Designing a minibinder against a pyridoxamine 5'-phosphate oxidase family protein

A tyrosine sits on a loop just past a helix bearing two more, offering a binder both an aromatic ring and a hydrogen bond. It belongs to our target, a pyridoxamine 5'-phosphate oxidase family protein from an Ignavibacteria bacterium. Nothing here has been made or tested; structures and outcomes alike are computed.

Target: MKSRITQIRDMSVIEQELTHGKAGVLSFISPDEELVQAVVPYLYLDKNIYLFFEESDENFLSMNFDNNVSFAVFKAENGKEASSLAKGYKLLQILCRGIIRRVEEVRSAEEVYTQYINKYYSGSEGEESFIGIRGVFIDTEEIQASSVSA

Starting binder, 73 residues: SRPLTPKEREILALVDELDDEGIPERSKARFRELPNAGRPPLFPINVTPVKNRMSPEKAMIFAVLLIMVLYGS

The predicted pose of the binder on its target:
């Protein structure tokens, strides 16, 4: 099978897809120098990718802040036929690299968390407590997008 | 644990068809333990590949399928 890879350079398109994406894959190197990968819900806001962790989450506790991480969003544009002899599907891939940092000010983290909750549980005003939740963000340095078609 | 939805069973069948790529049975069973609340998860789900049993590419395919089950429609 031959795939075609087409680079997408229109940042307006890329940011729209990041804004509306539901989840991505975060990849980072733990302090033990082991690769960790996690499916993460996220909020793309002001060129940053915001993530939230329970404060006891082992991934949060083992995160190597102020270091490089990668983050990938995938979108299948024609996947109705994945289990058949389907053809013509496209997979959009957006790869981000950046520095992962804590959202240090609690009020700032809580304000972003409200928007994050509204993204996933629309109409849920203050129904999800911020107690025991920690915000982080990826300060993006590089964004690359491509379309892979069969 | 709860019964899997038809869509979840279909996705797990596709994961099994990925040529036995070393996805652990406990990772597959994770779908059986998802809450039946109909709400997408708000926190990370670790999908780190098991060393020597799954390539990073196949781990990424698994992650994409998981996203489709948990957040997609």

The binder's long loop runs past that tyrosine, target Y121, and pairs with a target strand at Q37 and V39. The binder's fourth helix covers target A23, V25 and F74. Each mutant is built on, and compared with, the best design so far, and only improvements are carried forward.

Problem. Is the L42V/F43T mutant predicted to bind less well than the starting design?

Solution. Yes, less well. In the binder's loop, L42 lies against target Y116, I117, Y120 and Y121, and F43 against target F52, F53, E54 and I133. Shorter side chains may cover this largely aromatic surface poorly, but the mutant cannot be placed reliably.

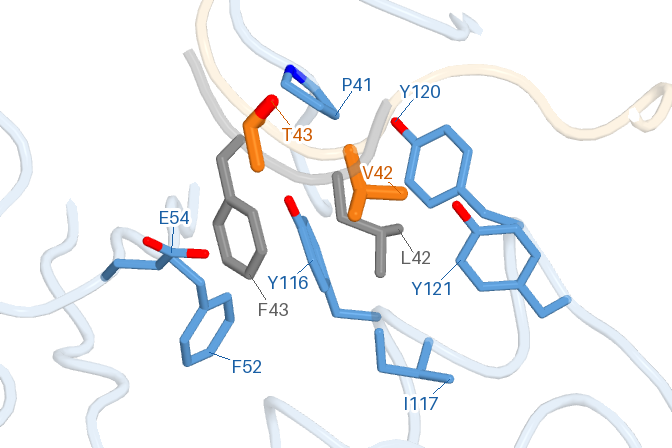
L42V/F43T, with old side chains gray, new ones orange, and target P41, F52, E54, Y116, I117, Y120 and Y121 blue. Only one of the repeated predictions is pictured each time, with dashes for its possible hydrogen bonds; the description keeps to bonds found in a majority of the models.

Problem. Say whether R39V raises predicted binding.

Solution. It doesn't; it lowers it. The loop arginine rests on target Y121 and forms a salt bridge with target E128. Valine lacks the reach and charge, a likely cause, though its position is uncertain.

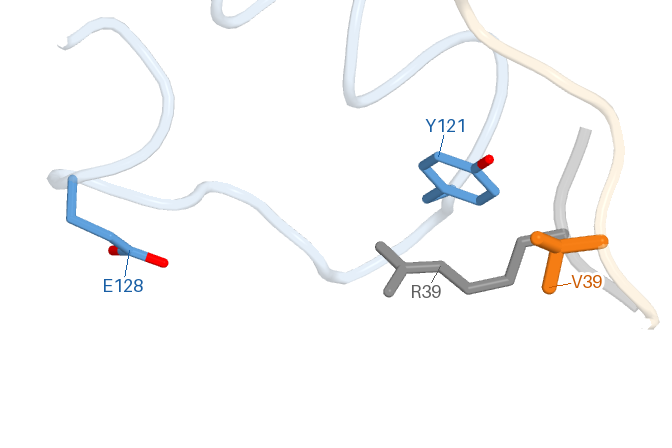
R39V beside target Y121 and E128.

Problem. Does P41V/Y71T make a better binder in the model?

Solution. No, a far worse one, with no dependable structure. Binder P41, in the loop, only grazes target P41, while binder Y71, in the fourth helix, nestles among target K22, A23, P41 and Y120. Losing either the aromatic ring or proline's stiffness could matter.

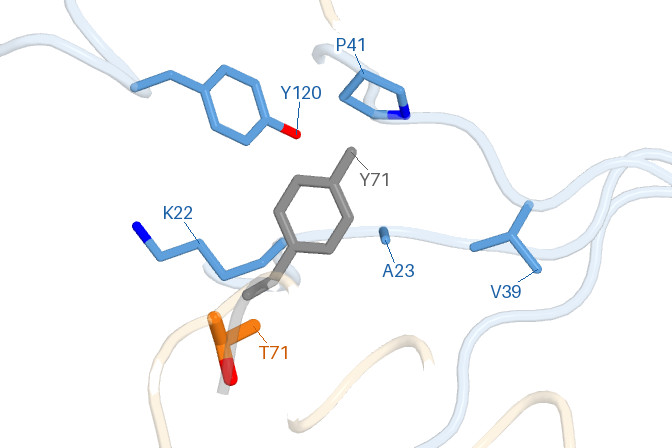
Y71T with target K22, A23, V39, P41 and Y120.

Problem. Should we expect E10Y/L42K to bind less well?

Solution. Yes. Binder E10, in the first helix, merely brushes target S83. Lysine at binder position 42 would bring charge into leucine's hydrophobic patch, a plausible cost, but the mutations come together and the geometry is unresolved.

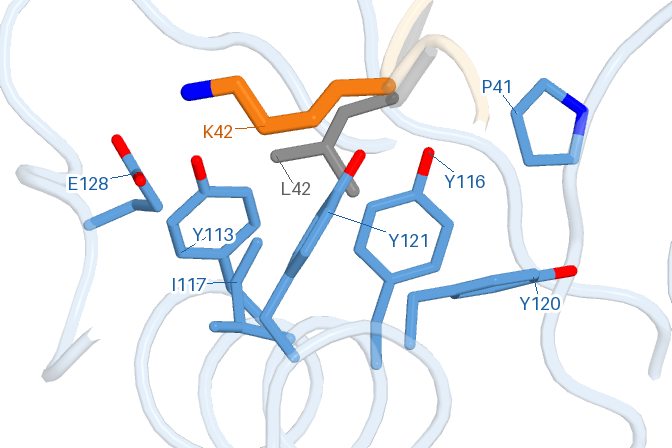
L42K near target Y116, I117, Y120, Y121 and E128.

Problem. Say whether I45A/V47N raises computed binding.

Solution. It doesn't; it lowers it sharply. Binder loop residues I45 and V47 make backbone hydrogen bonds to target V39 and Q37, respectively. No trustworthy pose emerges, but beta-branched side chains favor an extended backbone, so replacing them may undo this pairing.

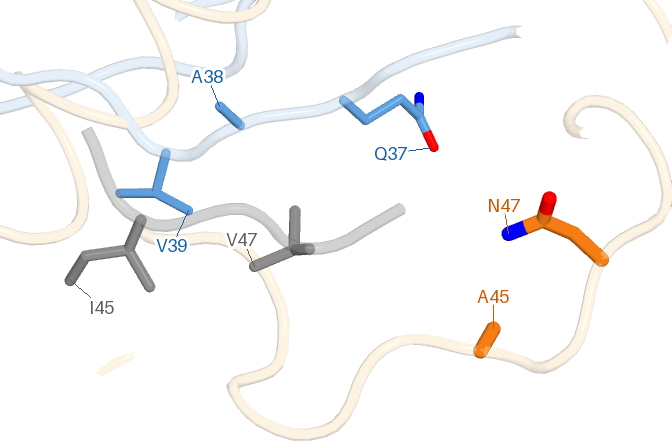
I45A/V47N laid onto the earlier pose, with target Q37, A38 and V39.

Problem. Is T48E/Y71L predicted to be a better binder?

Solution. No, a worse one. Binder T48, in the third helix, touches target V36 and hydrogen-bonds to target Q37. Glutamate may fit poorly there, or leucine may underfill the tyrosine's place; the modelled complex is too uncertain to say.

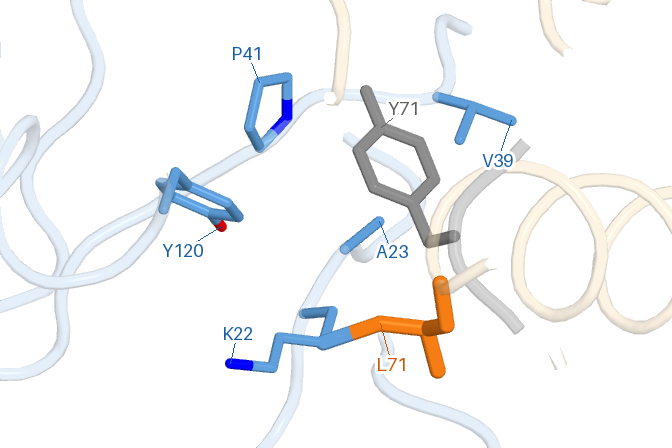
Y71L with target K22, A23, V39, P41 and Y120.

Problem. Does Y71V bind less well in the model?

Solution. Yes, less well. This mutation isolates the binder's tyrosine. Although the mutant's placement is doubtful, valine seems too small to span the gap between target K22 and Y120.

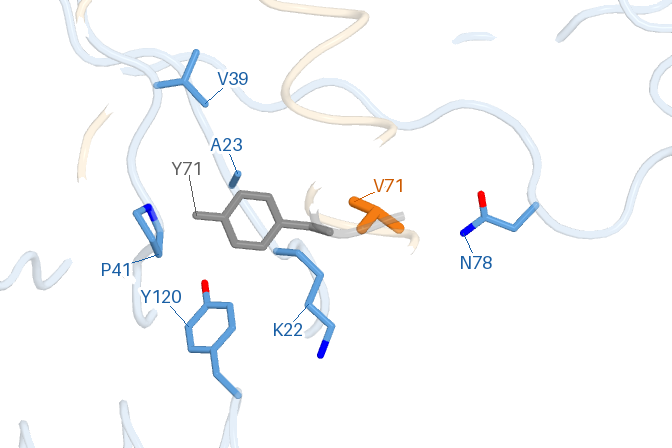
Y71V amid target K22, A23, P41, N78 and Y120.

Problem. Say whether R39D/I45V raises predicted affinity.

Solution. It doesn't; it lowers it greatly. Aspartate would face target E128 with a like charge, while valine trims the binder's strand-pairing segment. Repulsion is a reasonable guess, without a reliable structure or a separate test of either mutation.

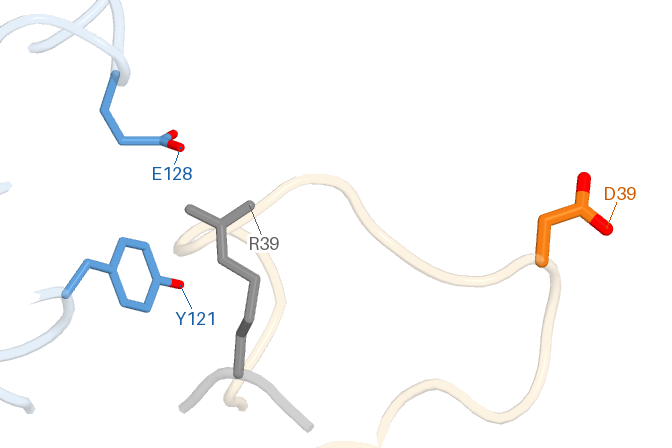
R39D laid onto the earlier pose, with target Y121 and E128.

Problem. Does P40A/Y71H improve the binder, as computed?

Solution. No, it is much worse. Binder P40 lies on target Y120 and Y121, its backbone hydrogen-bonding to the latter. Alanine may slacken the loop, and histidine is smaller and more polar than tyrosine, though where they settle is unclear.

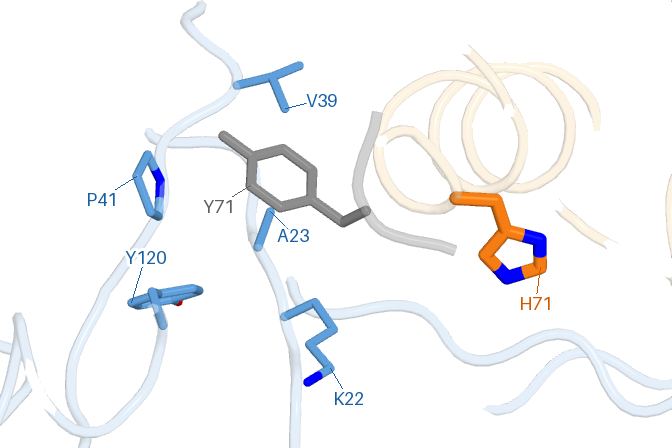
Y71H with target K22, A23, V39, P41 and Y120.

Problem. Is F43E expected to bind less well?

Solution. No, about as well, so it is not kept. Glutamate leaves the patch around target F53 and only skims target V39. Binder L42 loses its hydrogen bond to target Y116 and trades target I117 for P41, while binder P44 gains target D57. The new loop contacts may offset the losses.

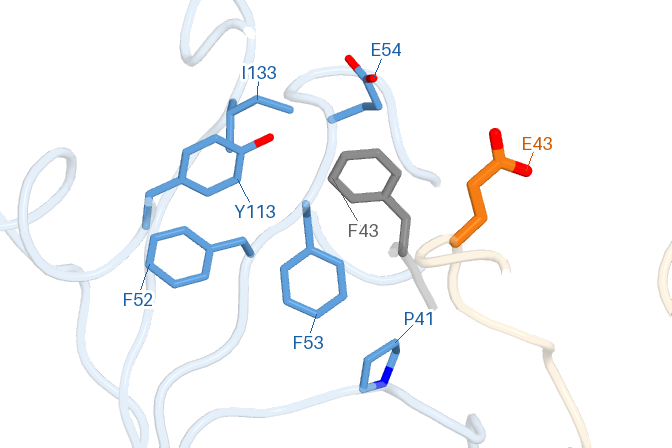
F43E beside target F52, F53, E54 and I133.

Problem. Say whether L42W/I67T raises modelled binding.

Solution. It doesn't; it lowers it, and leaves the pose uncertain. Tryptophan may crowd the target's tyrosines, and threonine puts a polar group where binder I67, in the fourth helix, covers target A23, G24 and V39.

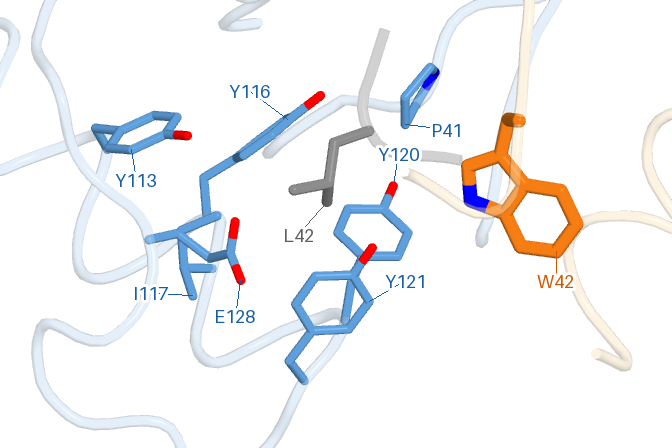
L42W laid onto the earlier pose, with target Y116, I117, Y120 and Y121.

Problem. Does K51L/M68Q make a better binder by prediction?

Solution. Yes, a far better one, now the best design so far. Neither old side chain holds a steady target contact. Binder L51, in the third helix, now leans on target Q37, and binder Q68, in the fourth, grazes target A76. Binder M60 gains target L91, while contacts with target S83 and G24 lapse. Leucine may shelter the strand pairing, but neither mutation can be credited alone.

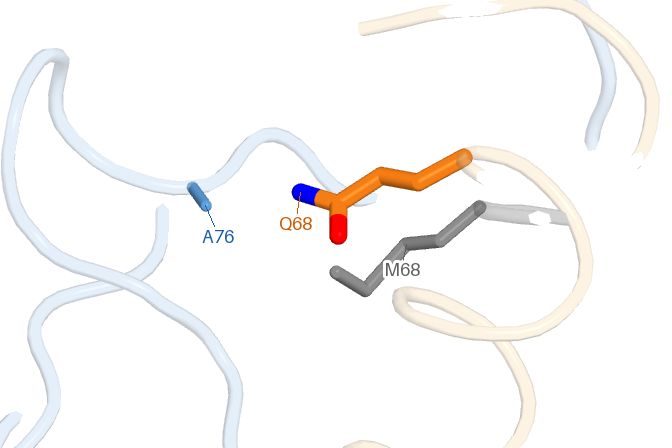
M68Q near target A76.

Problem. Is R39P/P44A predicted to bind less well than the best design so far?

Solution. Yes, less well. Proline at binder position 39 keeps target Y121 but forfeits the salt bridge, consistent with charge mattering there. Alanine at loop position 44 keeps target F53 and exchanges target V40 for N59. Neighboring binder residues also lose contacts with target Y120 and F52.

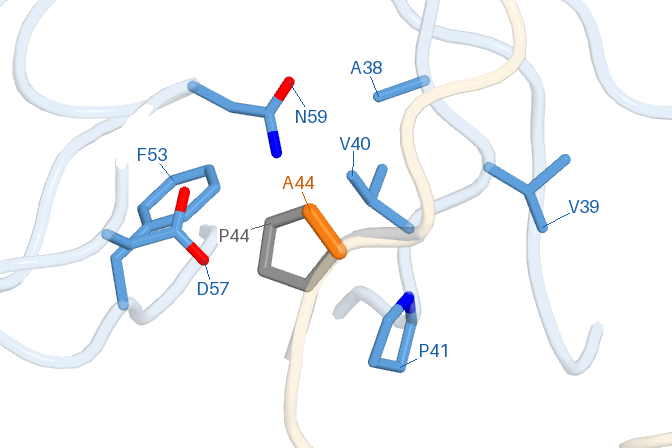
P44A with target V40, F53, D57 and N59.

Problem. Say whether F43L/Y71I raises expected binding.

Solution. It doesn't; binding falls steeply in the model, and no pose is convincing. The binder loses two aromatic rings. The earlier single mutations point toward Y71 as the costlier loss, though this pair cannot establish that.

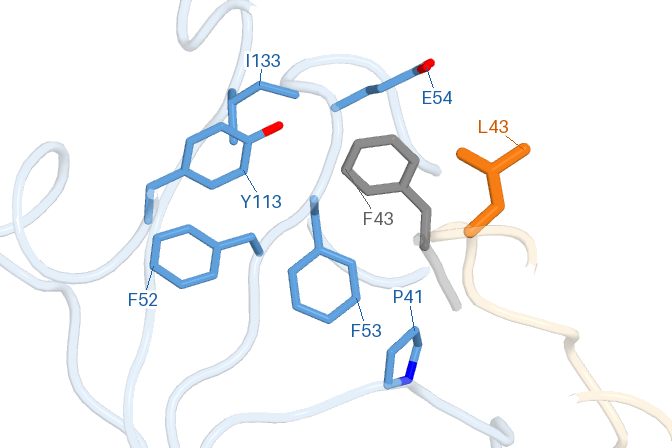
F43L beside target F52, F53, E54 and I133.

Problem. Is V47P/I61A a better binder in the calculation?

Solution. No, a far worse one. Proline still touches target A38 and V39, but it has no amide hydrogen, and the backbone bond to target Q37 disappears. In the binder's fourth helix, position 61 shifts from target Y89 to L85, and binder M60 also leaves Y89. Both regions probably contribute.

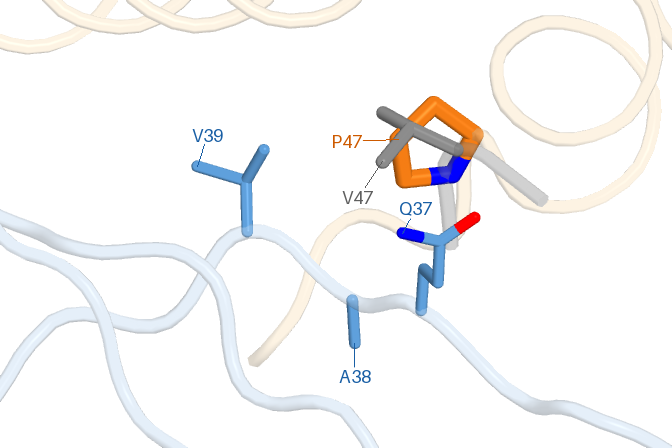
V47P against target Q37, A38 and V39.

Problem. Does the K58M mutant bind less well, as modelled?

Solution. Yes, less well. Neither side chain at this fourth-helix position steadily touches the target, so the contacts do not explain it.

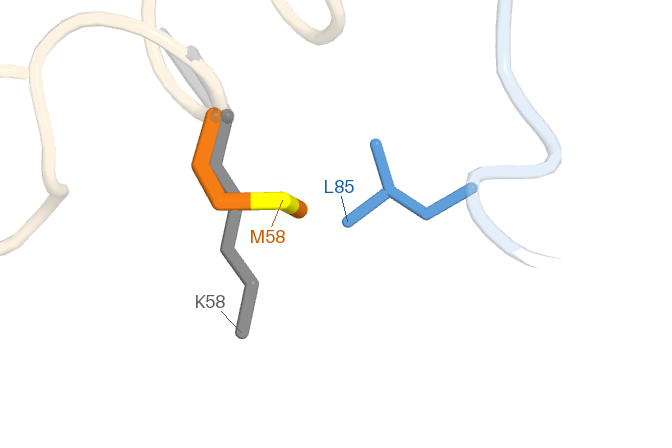
K58M with target L85.

Problem. Say whether T48A/N52Q raises predicted binding.

Solution. It does, and both third-helix mutations are kept. Binder A48 loses threonine's extra hydrogen bond but keeps the backbone pairing with target Q37 and sits against it. Where binder N52 just brushed Q37, the longer glutamine reaches target L35. Binder E10 gains target S84 and L85, while binder L42 loses its bond to target Y116 and trades target I117 for P41. The gains seem to outweigh the losses.

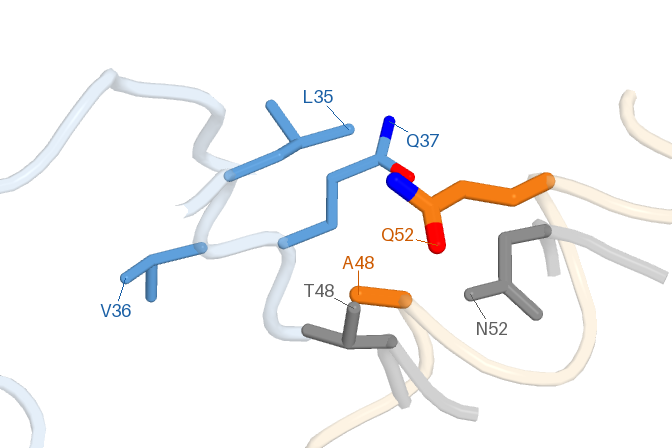
T48A/N52Q along target L35, V36 and Q37.

Problem. Does P44G/P49D make a better binder in the model?

Solution. No, a worse one. Binder P44 fits against target V40, F53, D57 and N59, whereas glycine makes only glancing contacts and probably loosens the loop. Binder position 49 has no steady partner either way. Binder E10 loses its new contacts, and binder L42 regains its older ones.

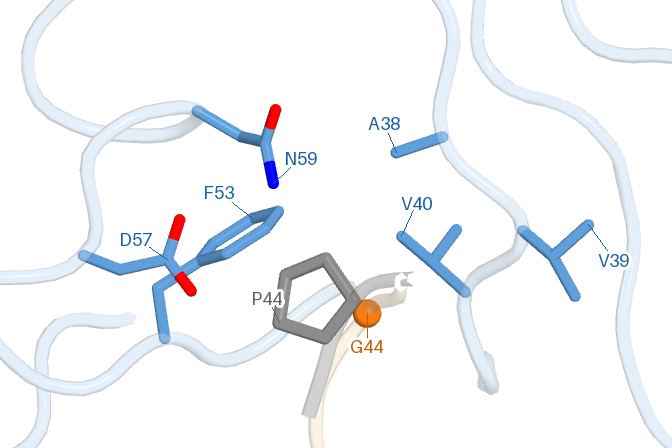
P44G with target V40, F53, D57 and N59.

Problem. Is P24R predicted to bind less well than the best design so far?

Solution. No, better, and it is kept. In the binder's second helix, neither proline nor arginine makes lasting contact with the target, leaving the gain unexplained.

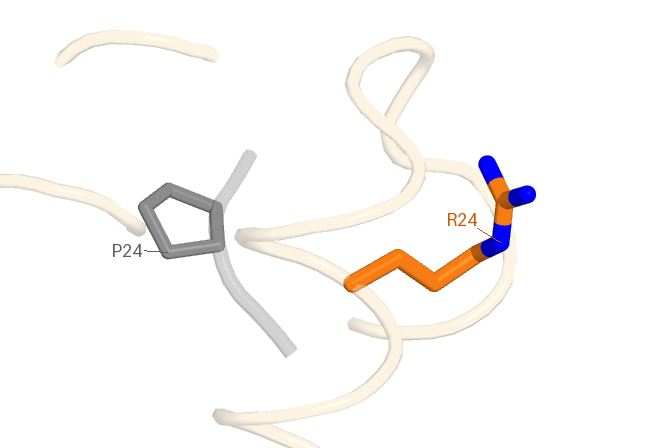
P24R, with the old binder laid onto the new pose and no target residue close enough to draw.

The overall best design carries P24R/T48A/K51L/N52Q/M68Q. It is predicted to bind far better than the start, with a confidently modelled interface.

Final binder: SRPLTPKEREILALVDELDDEGIRERSKARFRELPNAGRPPLFPINVAPVLQRMSPEKAMIFAVLLIQVLYGS

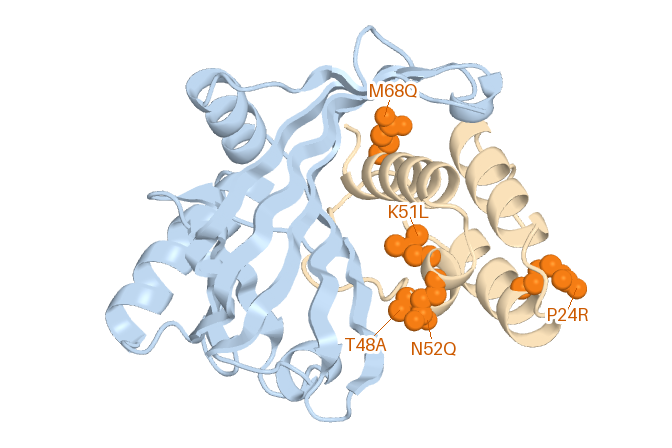
The final complex, with the target pale blue, the binder pale orange and side chains that differ from the start as orange spheres.

What, then, does this target want? In the binder's loop, the predictions favor arginine at 39 opposite target E128, proline at 40 and leucine at 42 against the target's tyrosines, and proline at 44 on target F53. Binder position 43 tolerates glutamate. Binder positions 45, 47 and 48 pair their backbones with the target strand, with beta-branched side chains favored at the first two.

In the binder's helices, the predictions favor A48 with Q52 and L51 with Q68, each supported only as a pair. Hydrophobic binder residues at 60, 61, 64 and 67 cover target F74, Y89, L91 and V39, and tyrosine at 71 spans target K22 to Y120. Arginine at binder position 24 is favored for reasons unseen.

Mostly on the evidence of paired mutations, the predictions argue against removing the binder's positive charge at 39, resizing or charging 42, shrinking 44, blocking the backbone hydrogen bond at 47, or replacing the tyrosine at 71.